# Mutating a minibinder against a Bacillales tetraphosphatase

The target is the symmetrical bis(5'-nucleosyl)-tetraphosphatase of Bacillales, or possibly one domain of it.

Target sequence: MVREKILEAVTQAMPSNRVVHTLGVEETAISLSKNFALNLEDVQAAALLHDIVKFEDKNWLKQQILDNYLPTDLLEFHVELWHSHVGAVVAKEQFGITDETVLNAIRFHTTGRDGMSALEKVIYVADLLEPNRQFPGVDFLREQVNKDFHKGFEECVVHSLSYLIKKRVPIYPDSLACYNDVVKGRKREE

The starting binder has 84 residues: QSRTEVAKEIVKYYQQRARKFKKNGISPENLEGFAQLFKSIRRLIKKLLKSEDDEDERRKLREYAAELEEAIEEIREVYRRQQQ

Co-folded model of the target and the binder:
Amino acid sequence: MVREKILEAVTQAMPSNRVVHTLGVEETAISLSKNFALNLEDVQAAALLHDIVKFEDKNWLKQQILDNYLPTDLLEFHVELWHSHVGAVVAKEQFGITDETVLNAIRFHTTGRDGMSALEKVIYVADLLEPNRQFPGVDFLREQVNKDFHKGFEECVVHSLSYLIKKRVPIYPDSLACYNDVVKGRKREE
Amino acid sequence: QSRTEVAKEIVKYYQQRARKFKKNGISPENLEGFAQLFKSIRRLIKKLLKSEDDEDERRKLREYAAELEEAIEEIREVYRRQQQ
């Protein structure tokens, strides 16, 4: 069973507090997925693997971006954007995950993107709101998501982008595309 | 960090979650997530026990496994009472 291999790899790949975060993401993603037609094993694989390479050496991550022909403009941005793209490669090559829906939920969990699937949204939200996350506004976001997942997801995207703007950090194009998609979708679907 | 320390932190997290559900109740959605987390942690502890040779560490792992079982059973009881 791939899940047992994934759990073992998670415990070996990161400090114990990050293992706790990862399991919190699994718990939260499963709870959120009950409102969607999502495969349980897909939710678990995406949640457990989302940070699998986050604590790898920066030079190793850079080499993976180059060797696997990942978007090289990532290298102009903070390393925490690198791990999600490299993590999807590792999920495919080391864990046999071939479903692009699962791989994209890993690949885009940090930035989001234009046209996110239900699984991508669930992992994005679970990563931000799992029970151990503590930051100003987290309880408001949890409340919004529990009340209406779609509206709560929009609030999560706005929160994440606002944080980056306030910190004056470069915003990777996928993050901006995610925001634009959310605000256009909100206007049309209301 | 030792493998036993990882198990300790994970079970401590699970117990904290259980206390919150005991206080506030638990929805069917949250019970599903909590039950799947139980299965993940139980599998992890079983694997650690198979590979751990130190008897003091093995004793700690068995204690954590027992604590995990107690926590999920308490929450299943909470859920059953909600269904009355």
């Amino acid at each position: 069973m791939v899940r047992e291999k994934i759990l073992e790899a998670v415990t070996q790949a990161m400090p114990s507090n990050r293992v706790v975060h990862t399991l919190g993401v699994e718990e939260t993603a499963i709870s959120l997925s009950k409102n969607f037609a999502l495969n349980l094993e897909d939710v678990q694989a995406a949640a457990l693997l989302h940070d699998i390479v986050k604590f790898e050496d920066k030079n190793w991550l850079k080499q993976q971006i180059l060797d696997n022909y990942l978007p090289t403009d990532l290298l102009e941005f903070h390393v925490e954007l690198w791990h999600s793209h490299v993590g999807a490669v590792v999920a495919k090559e080391q864990f046999g995950i071939t479903d692009e829906t699962v791989l994209n939920a890993i690949r885009f969990h940090t930035t989001g993107r234009d046209g996110m699937s239900a699984l991508e949204k669930v992992i994005y939200v679970a990563d931000l709101l799992e029970p151990n996350r503590q930051f100003p506004g987290v309880d408001f976001l949890r409340e919004q998501v529990n009340k209406d997942f779609h509206k709560g997801f929009e609030e999560c995207v706005v929160h994440s982008l606002s944080y980056l703007i306030k910190k004056r950090v470069p915003i990777y194009p996928d993050s901006l595309a995610c925001y634009n998609d959310v605000v256009k979708g909100r206007k049309r679907e209301e | 960090q030792s493998r036993t320390e990882v198990a300790k932190e994970i079970v401590k997290y699970y117990q904290q979650r259980a206390r919150k559900f005991k206080k506030n109740g638990i929805s069917p959605e949250n019970l599903e997530g909590f039950a799947q987390l139980f299965k993940s942690i139980r599998r992890l502890i079983k694997k650690l026990l198979k590979s751990e040779d130190d008897e003091d560490e093995r004793r700690k792992l068995r204690e954590y496994a027992a604590e995990l079982e107690e926590a999920i059973e308490e929450i299943r009881e909470v859920y059953r009472r909600q269904q009355q």

The site is mostly helical, with target Val19, Val20 and Leu23 forming a hydrophobic patch beside the acidic Glu26 and Glu27. The binder meets it with helices 1 and 2.

All structures here, and all verdicts on binding, come from computation rather than measurement. Each variant mutates the baseline, the best binder so far, and is compared with it.

## Tyr13Gln, Arg17Glu and Leu37Phe

Is binding up, down or flat after Tyr13Gln, Arg17Glu and Leu37Phe? Far down, by prediction, and no reliable pose emerges. In the baseline, Tyr13 hydrogen-bonds to target Glu27, Arg17 forms a salt bridge with it, and Leu37 rests against it and target Leu23. Glu17 would put like charges together, though the blame cannot be divided.

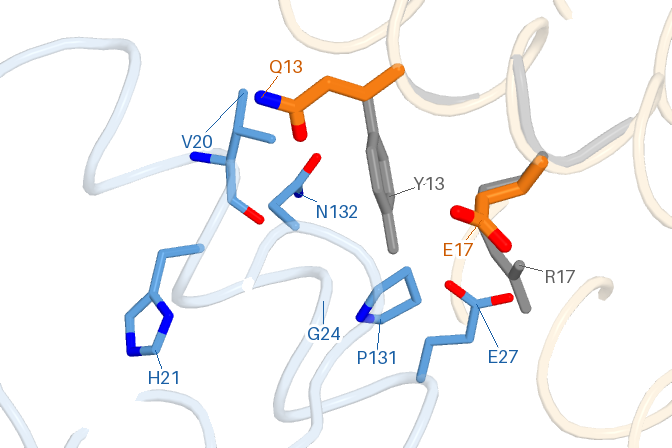
Tyr13Gln and Arg17Glu, overlaid on the baseline pose near target Val20, Glu27 and Pro131, with old side chains gray, new ones orange and target residues blue. The close-ups each come from a single predicted structure, whose polar contacts are dashed; some don't hold up in repeat predictions, and the text doesn't count them.

## Phe34Trp and Lys47Arg

How would Phe34Trp and Lys47Arg change engagement with the target? They are predicted to weaken it greatly, leaving no trustworthy pose. In helix 2 of the baseline, Phe34 grazes target Glu27 and Lys47 pairs with target Glu8. Both mutations keep the chemical class but add bulk, and either could be responsible.

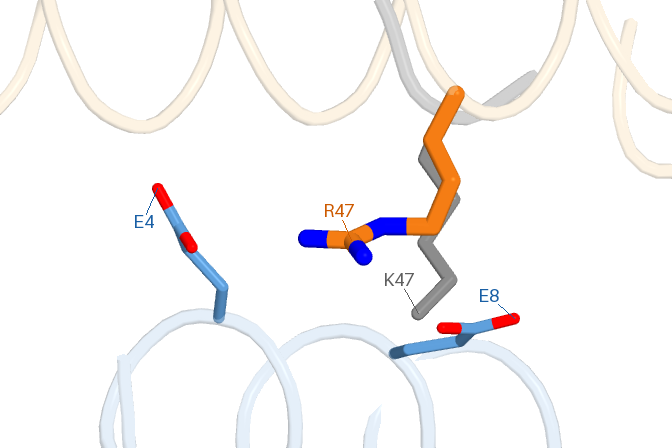
Lys47Arg beside target Glu4 and Glu8.

## Ser2Arg, Gly33Asn and Ser40Ala

Do Ser2Arg, Gly33Asn and Ser40Ala favor binding or disfavor it? They strongly disfavor it in the model. Position 2 has no lasting contact before or after. Asn33 reaches target Arg3 and Ile30, where glycine only skimmed the surface, but Ala40 gives up serine's hydrogen bond to target Glu26. Binder Glu29 and Glu32 also leave target Lys34, suggesting that helix 2 sits differently.

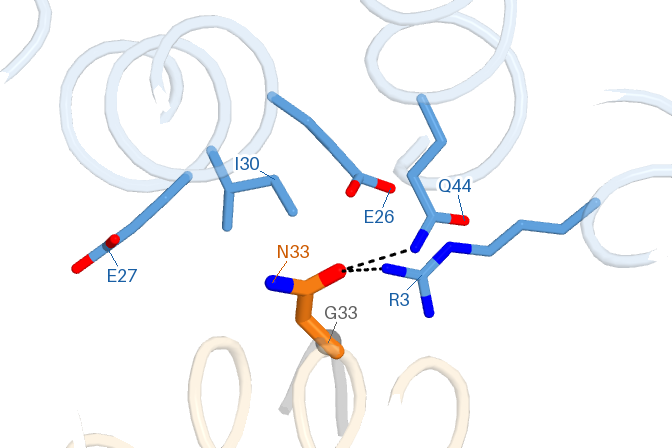
Gly33Asn near target Arg3 and Ile30, with the old binder overlaid on the new pose.

## Leu37Phe

Where does binding go with Leu37Phe alone? Sharply down, the prediction says. Leucine lies against target Leu23 and Glu27; phenylalanine keeps Leu23 but trades Glu27 for target Arg3. Despite some new packing elsewhere, binder Glu29, Glu32 and Gln36 lose contacts along target Ile30 to Lys34. The ring may be too bulky for helix 2 to settle.

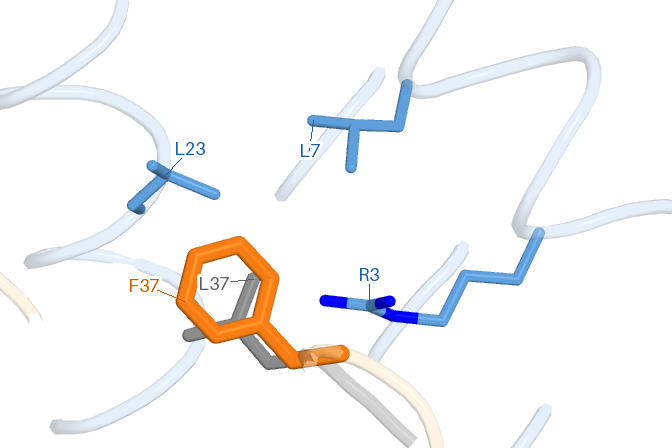
Leu37Phe near target Arg3, Leu7 and Leu23, with the old binder overlaid on the new pose.

## Val6Leu, Ala35Lys and Leu37Thr

What would Val6Leu, Ala35Lys and Leu37Thr do to engagement? They greatly strengthen it in the model, and this variant becomes the baseline. In helix 1, Val6 only brushes target Thr11, Ser16 and Val19, whereas the longer leucine packs against them and its backbone hydrogen-bonds to Ser16. Position 35 makes no stable contact either way.

The smaller Thr37 lies against target Glu26, and binder Ile41 now meets target Leu23, although binder Ser40 loses its bond to Glu26. More reach at 6 and less bulk at 37 plausibly improve the fit, but neither is isolated.

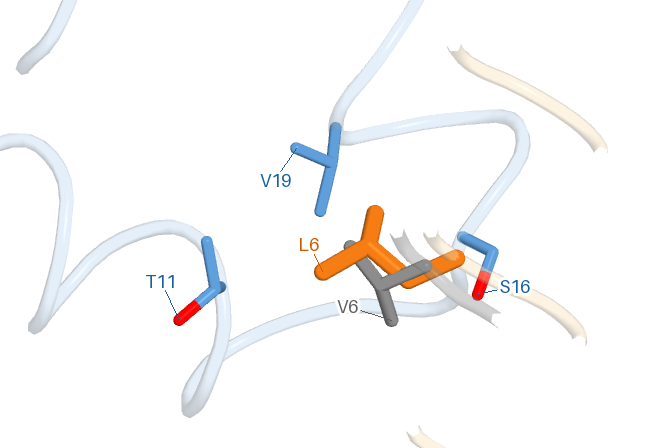
Val6Leu beside target Thr11, Ser16 and Val19.

## Tyr13Met

Does Tyr13Met help binding or hinder it? It is predicted to hinder it severely. Tyrosine spans target Val20, Gly24, Pro131 and Asn132 while hydrogen-bonding to target Glu27. Methionine retains only Val20, so a flexible hydrophobic chain seems a poor substitute for a broad ring with a polar tip.

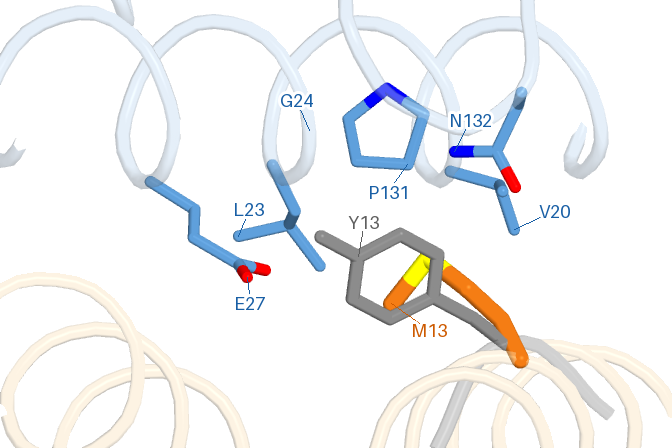
Tyr13Met among target Val20, Gly24, Glu27, Pro131 and Asn132.

## Gln1Asn, Lys47Arg and Glu57His

Up, down or flat after Gln1Asn, Lys47Arg and Glu57His? Predicted binding is down. Shortening residue 1 loses its contact with target Pro15, and Arg47 moves the salt bridge from target Glu8 to Glu4. Position 57, in helix 3, stays clear of the target. The lost packing or the relocated charge could explain the drop.

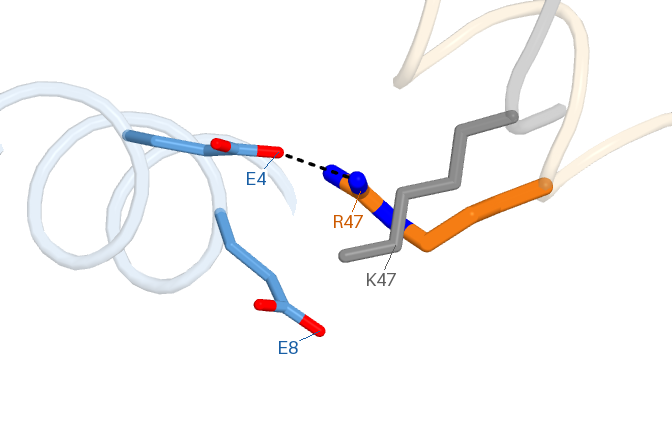
Lys47Arg with target Glu4 and Glu8.

## Tyr13Phe

How would Tyr13Phe alter the binder's engagement? It weakens the computed engagement. The ring still covers target Val20, Gly24 and Pro131 and adds Leu23, but loses Asn132 and, lacking a hydroxyl, the hydrogen bond to Glu27. The loss is milder than with methionine, suggesting that both ring and hydroxyl contribute.

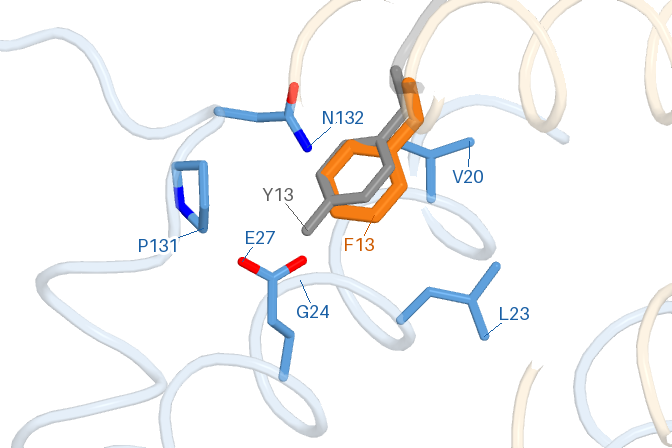
Tyr13Phe near target Val20, Leu23, Gly24, Glu27 and Pro131.

## Glu9Ala

Does Glu9Ala favor binding or disfavor it? Neither, it seems from the prediction, and the baseline keeps Glu9. Glutamate leans on target Ser16 from helix 1, while alanine makes only glancing contact with target Ser16 and Val20. That packing apparently matters little.

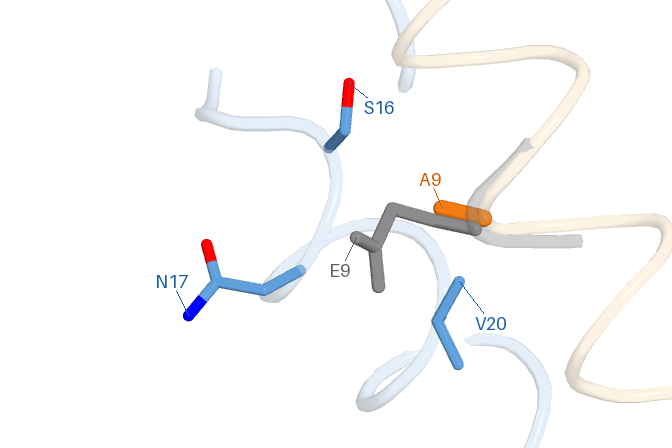
Glu9Ala beside target Ser16, Asn17 and Val20.

## Glu29Gln

Which way does binding move after Glu29Gln? Up, by prediction, and Gln29 joins the baseline. Both residues, in helix 2, lie against target Ser31 and Lys34 and bond to Ser31 through their own backbone, so the contacts do not explain the gain. Shedding a negative charge may suit a target face that carries Glu26 and Glu27.

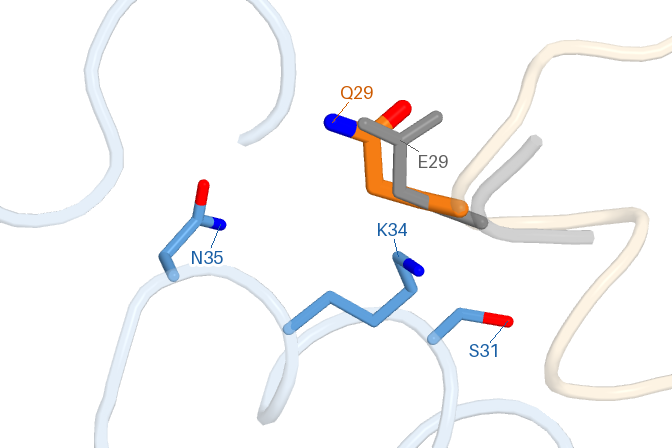
Glu29Gln near target Ser31, Lys34 and Asn35.

## Leu6Tyr and Gln29Thr

How would Leu6Tyr and Gln29Thr affect engagement? Modelled engagement becomes much weaker. Tyr6 hydrogen-bonds to the backbone of target Thr11 and Met14, but loses leucine's packing on Val19 and the backbone bond to Ser16. The shorter Thr29 leaves target Ser31 and Lys34 for Ile30. The new hydrogen bonds apparently fail to make up for what is lost.

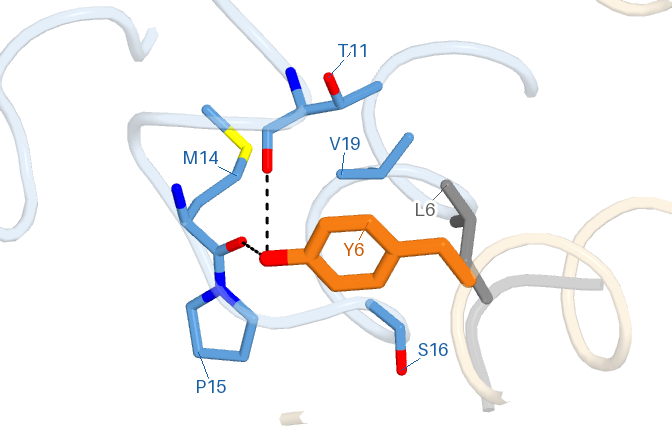
Leu6Tyr among target Thr11, Met14, Ser16 and Val19.

## Ser2Val and Leu6Lys

Are Ser2Val and Leu6Lys good or bad for binding? Very bad, according to the prediction. Val2 loses serine's faint touch on target Ser16. Lys6, like tyrosine, bonds to the backbone of target Thr11 and Met14 and leaves Val19. The pose shifts, taking binder Tyr13 off target Gly24 and Pro131. Position 6 may suit a purely hydrophobic side chain better.

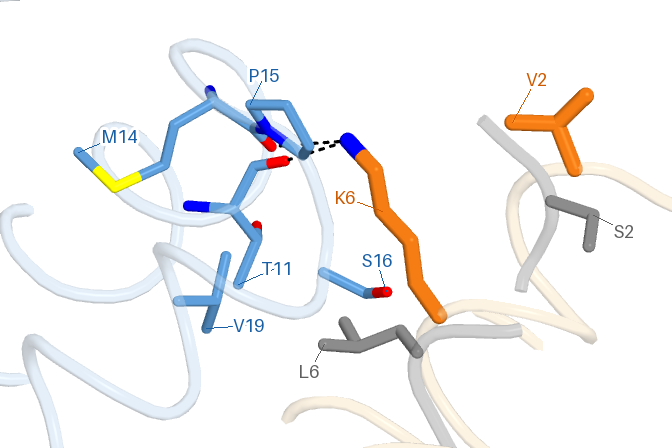
Leu6Lys and Ser2Val near target Thr11, Met14, Ser16 and Val19.

## Leu6Tyr and Arg17Asn

Does binding rise, fall or hold after Leu6Tyr and Arg17Asn? It is predicted to fall steeply, with no dependable pose. Leucine's fit against target Thr11, Ser16 and Val19 is disturbed, and neutral asparagine cannot reproduce Arg17's salt bridge with target Glu27. Either change could account for the result.

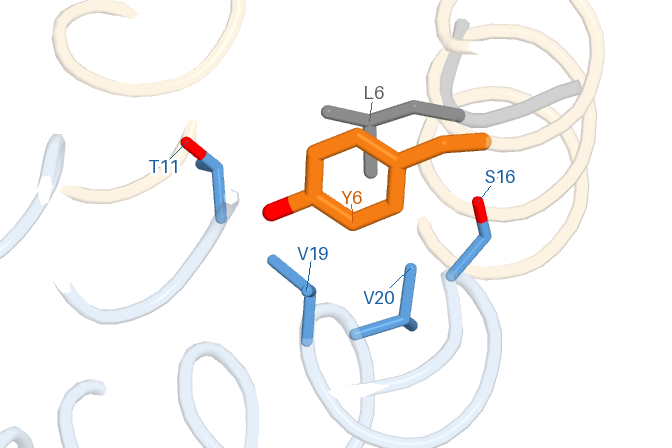
Leu6Tyr, overlaid on the baseline pose near target Thr11, Ser16 and Val19.

## Leu6Val and Gly33Tyr

What happens to engagement with Leu6Val and Gly33Tyr? It weakens in the model. Valine keeps target Thr11 and Ser16 but falls short of Val19. Tyr33 covers target Glu26, Glu27 and Ile30 and hydrogen-bonds to Glu26, yet binder Gln29 loses target Ser31. As with Asn33, a side chain in place of glycine may displace this end of helix 2, though neither is tested alone.

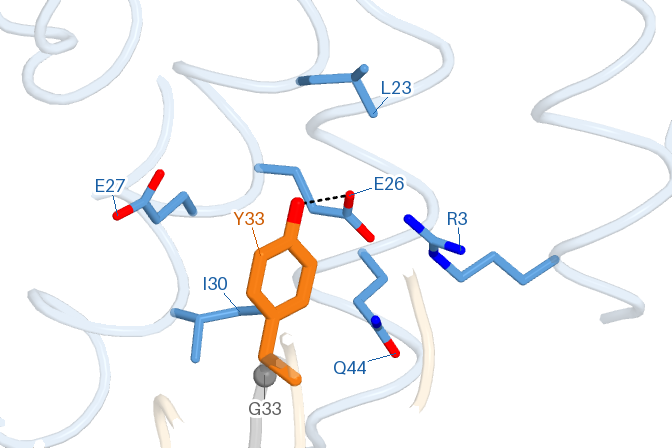
Gly33Tyr near target Glu26, Glu27 and Ile30, with the old binder overlaid on the new pose.

## Tyr13Lys, Leu44Gly and Lys47Arg

Do Tyr13Lys, Leu44Gly and Lys47Arg favor binding or disfavor it? The prediction disfavors them heavily and yields no credible pose. Lysine removes the ring lying on target Val20, Gly24 and Pro131. Glycine removes the side chain resting on target Thr11 and may loosen helix 2. Lys47 only grazes target Glu4 and Glu8 in this baseline, making the other mutations likelier causes.

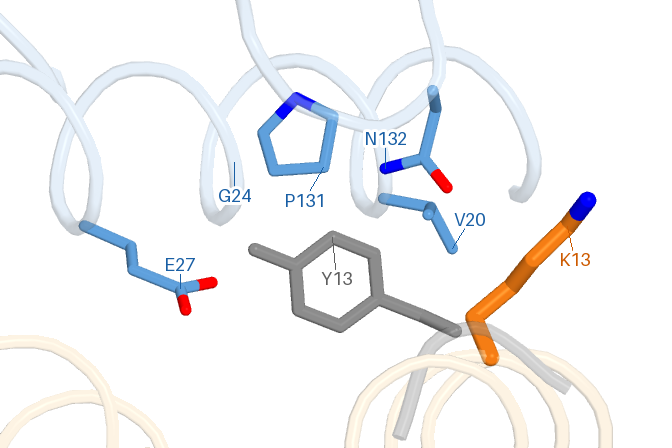
Tyr13Lys near target Val20, Gly24, Glu27 and Pro131.

## Asn30Leu and Ser40Ala

Is binding up, down or flat after Asn30Leu and Ser40Ala? Up, by prediction, and both are kept. Asn30 scarcely reaches target Glu27 and Ser31, whereas leucine packs against Glu27 and Ile30. Ala40 exchanges serine's hydrogen bond to target Arg3 for packing on Arg3 and Glu4. Binder Tyr13 and Tyr14 also gain target Leu23.

Added nonpolar contact may outweigh the lost hydrogen bonds, including those from the backbones of binder Leu6 and Gln29. Ser40Ala also appears in an earlier losing variant, so its own effect is uncertain.

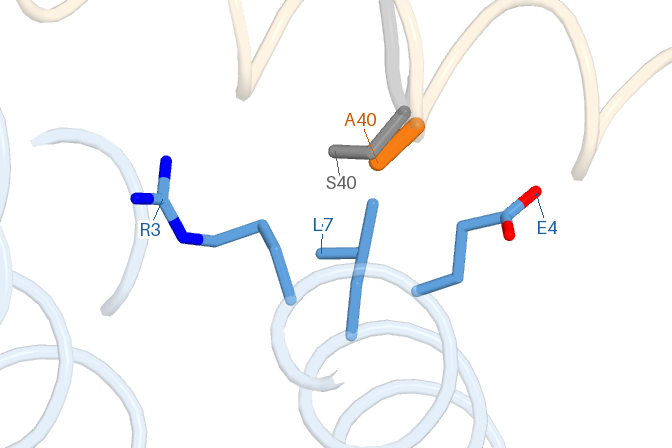
Ser40Ala near target Arg3, Glu4 and Leu7, with the old binder overlaid on the new pose.

## The final design

This last variant is the best overall, with a confidently modelled interface and far better predicted binding than the start. It carries Val6Leu, Glu29Gln, Asn30Leu, Ala35Lys, Leu37Thr and Ser40Ala.

Final sequence: QSRTELAKEIVKYYQQRARKFKKNGISPQLLEGFKQTFKAIRRLIKKLLKSEDDEDERRKLREYAAELEEAIEEIREVYRRQQQ

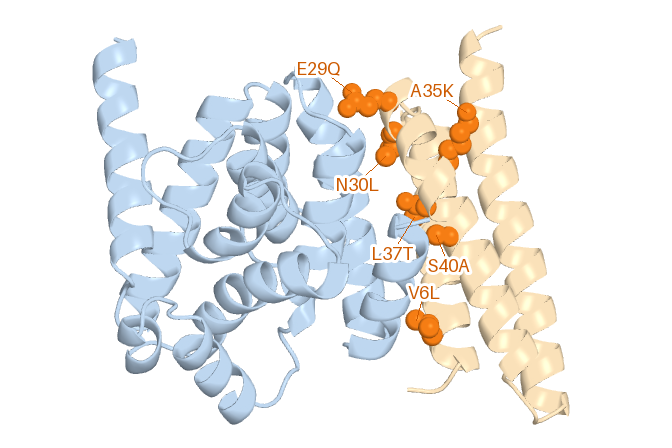
The whole final complex, with the target pale blue, the binder pale orange and side chains that differ from the start as orange spheres.

## What does this target want from a binder?

On binder helix 1, the predictions favor leucine at 6, reaching target Val19, and tyrosine at 13, with its ring on target Val20, Leu23 and Gly24 and its hydroxyl at Glu27. Arg17 supplies the opposite charge to Glu27, though it is never mutated alone. Position 9 tolerates alanine.

On helix 2, they favor glutamine over glutamate at 29. The best design also has leucine at 30 against target Ile30, and small residues where the helix lies close: Gly33, Thr37 bonding to target Arg3 and Glu26, and Ala40. These are supported only in combination. Binder Ile41 and Leu44 add hydrophobic packing, while Arg43 and Lys47 pair with target Glu4 and Glu8.

The predictions argue most directly against replacing Tyr13 or putting phenylalanine at 37. Tyrosine or lysine at 6, larger residues at 33, loss of Arg17 and arginine at 47 occur only in losing combinations and warrant caution. A new hydrogen bond is not enough to improve predicted binding when the surrounding fit is lost.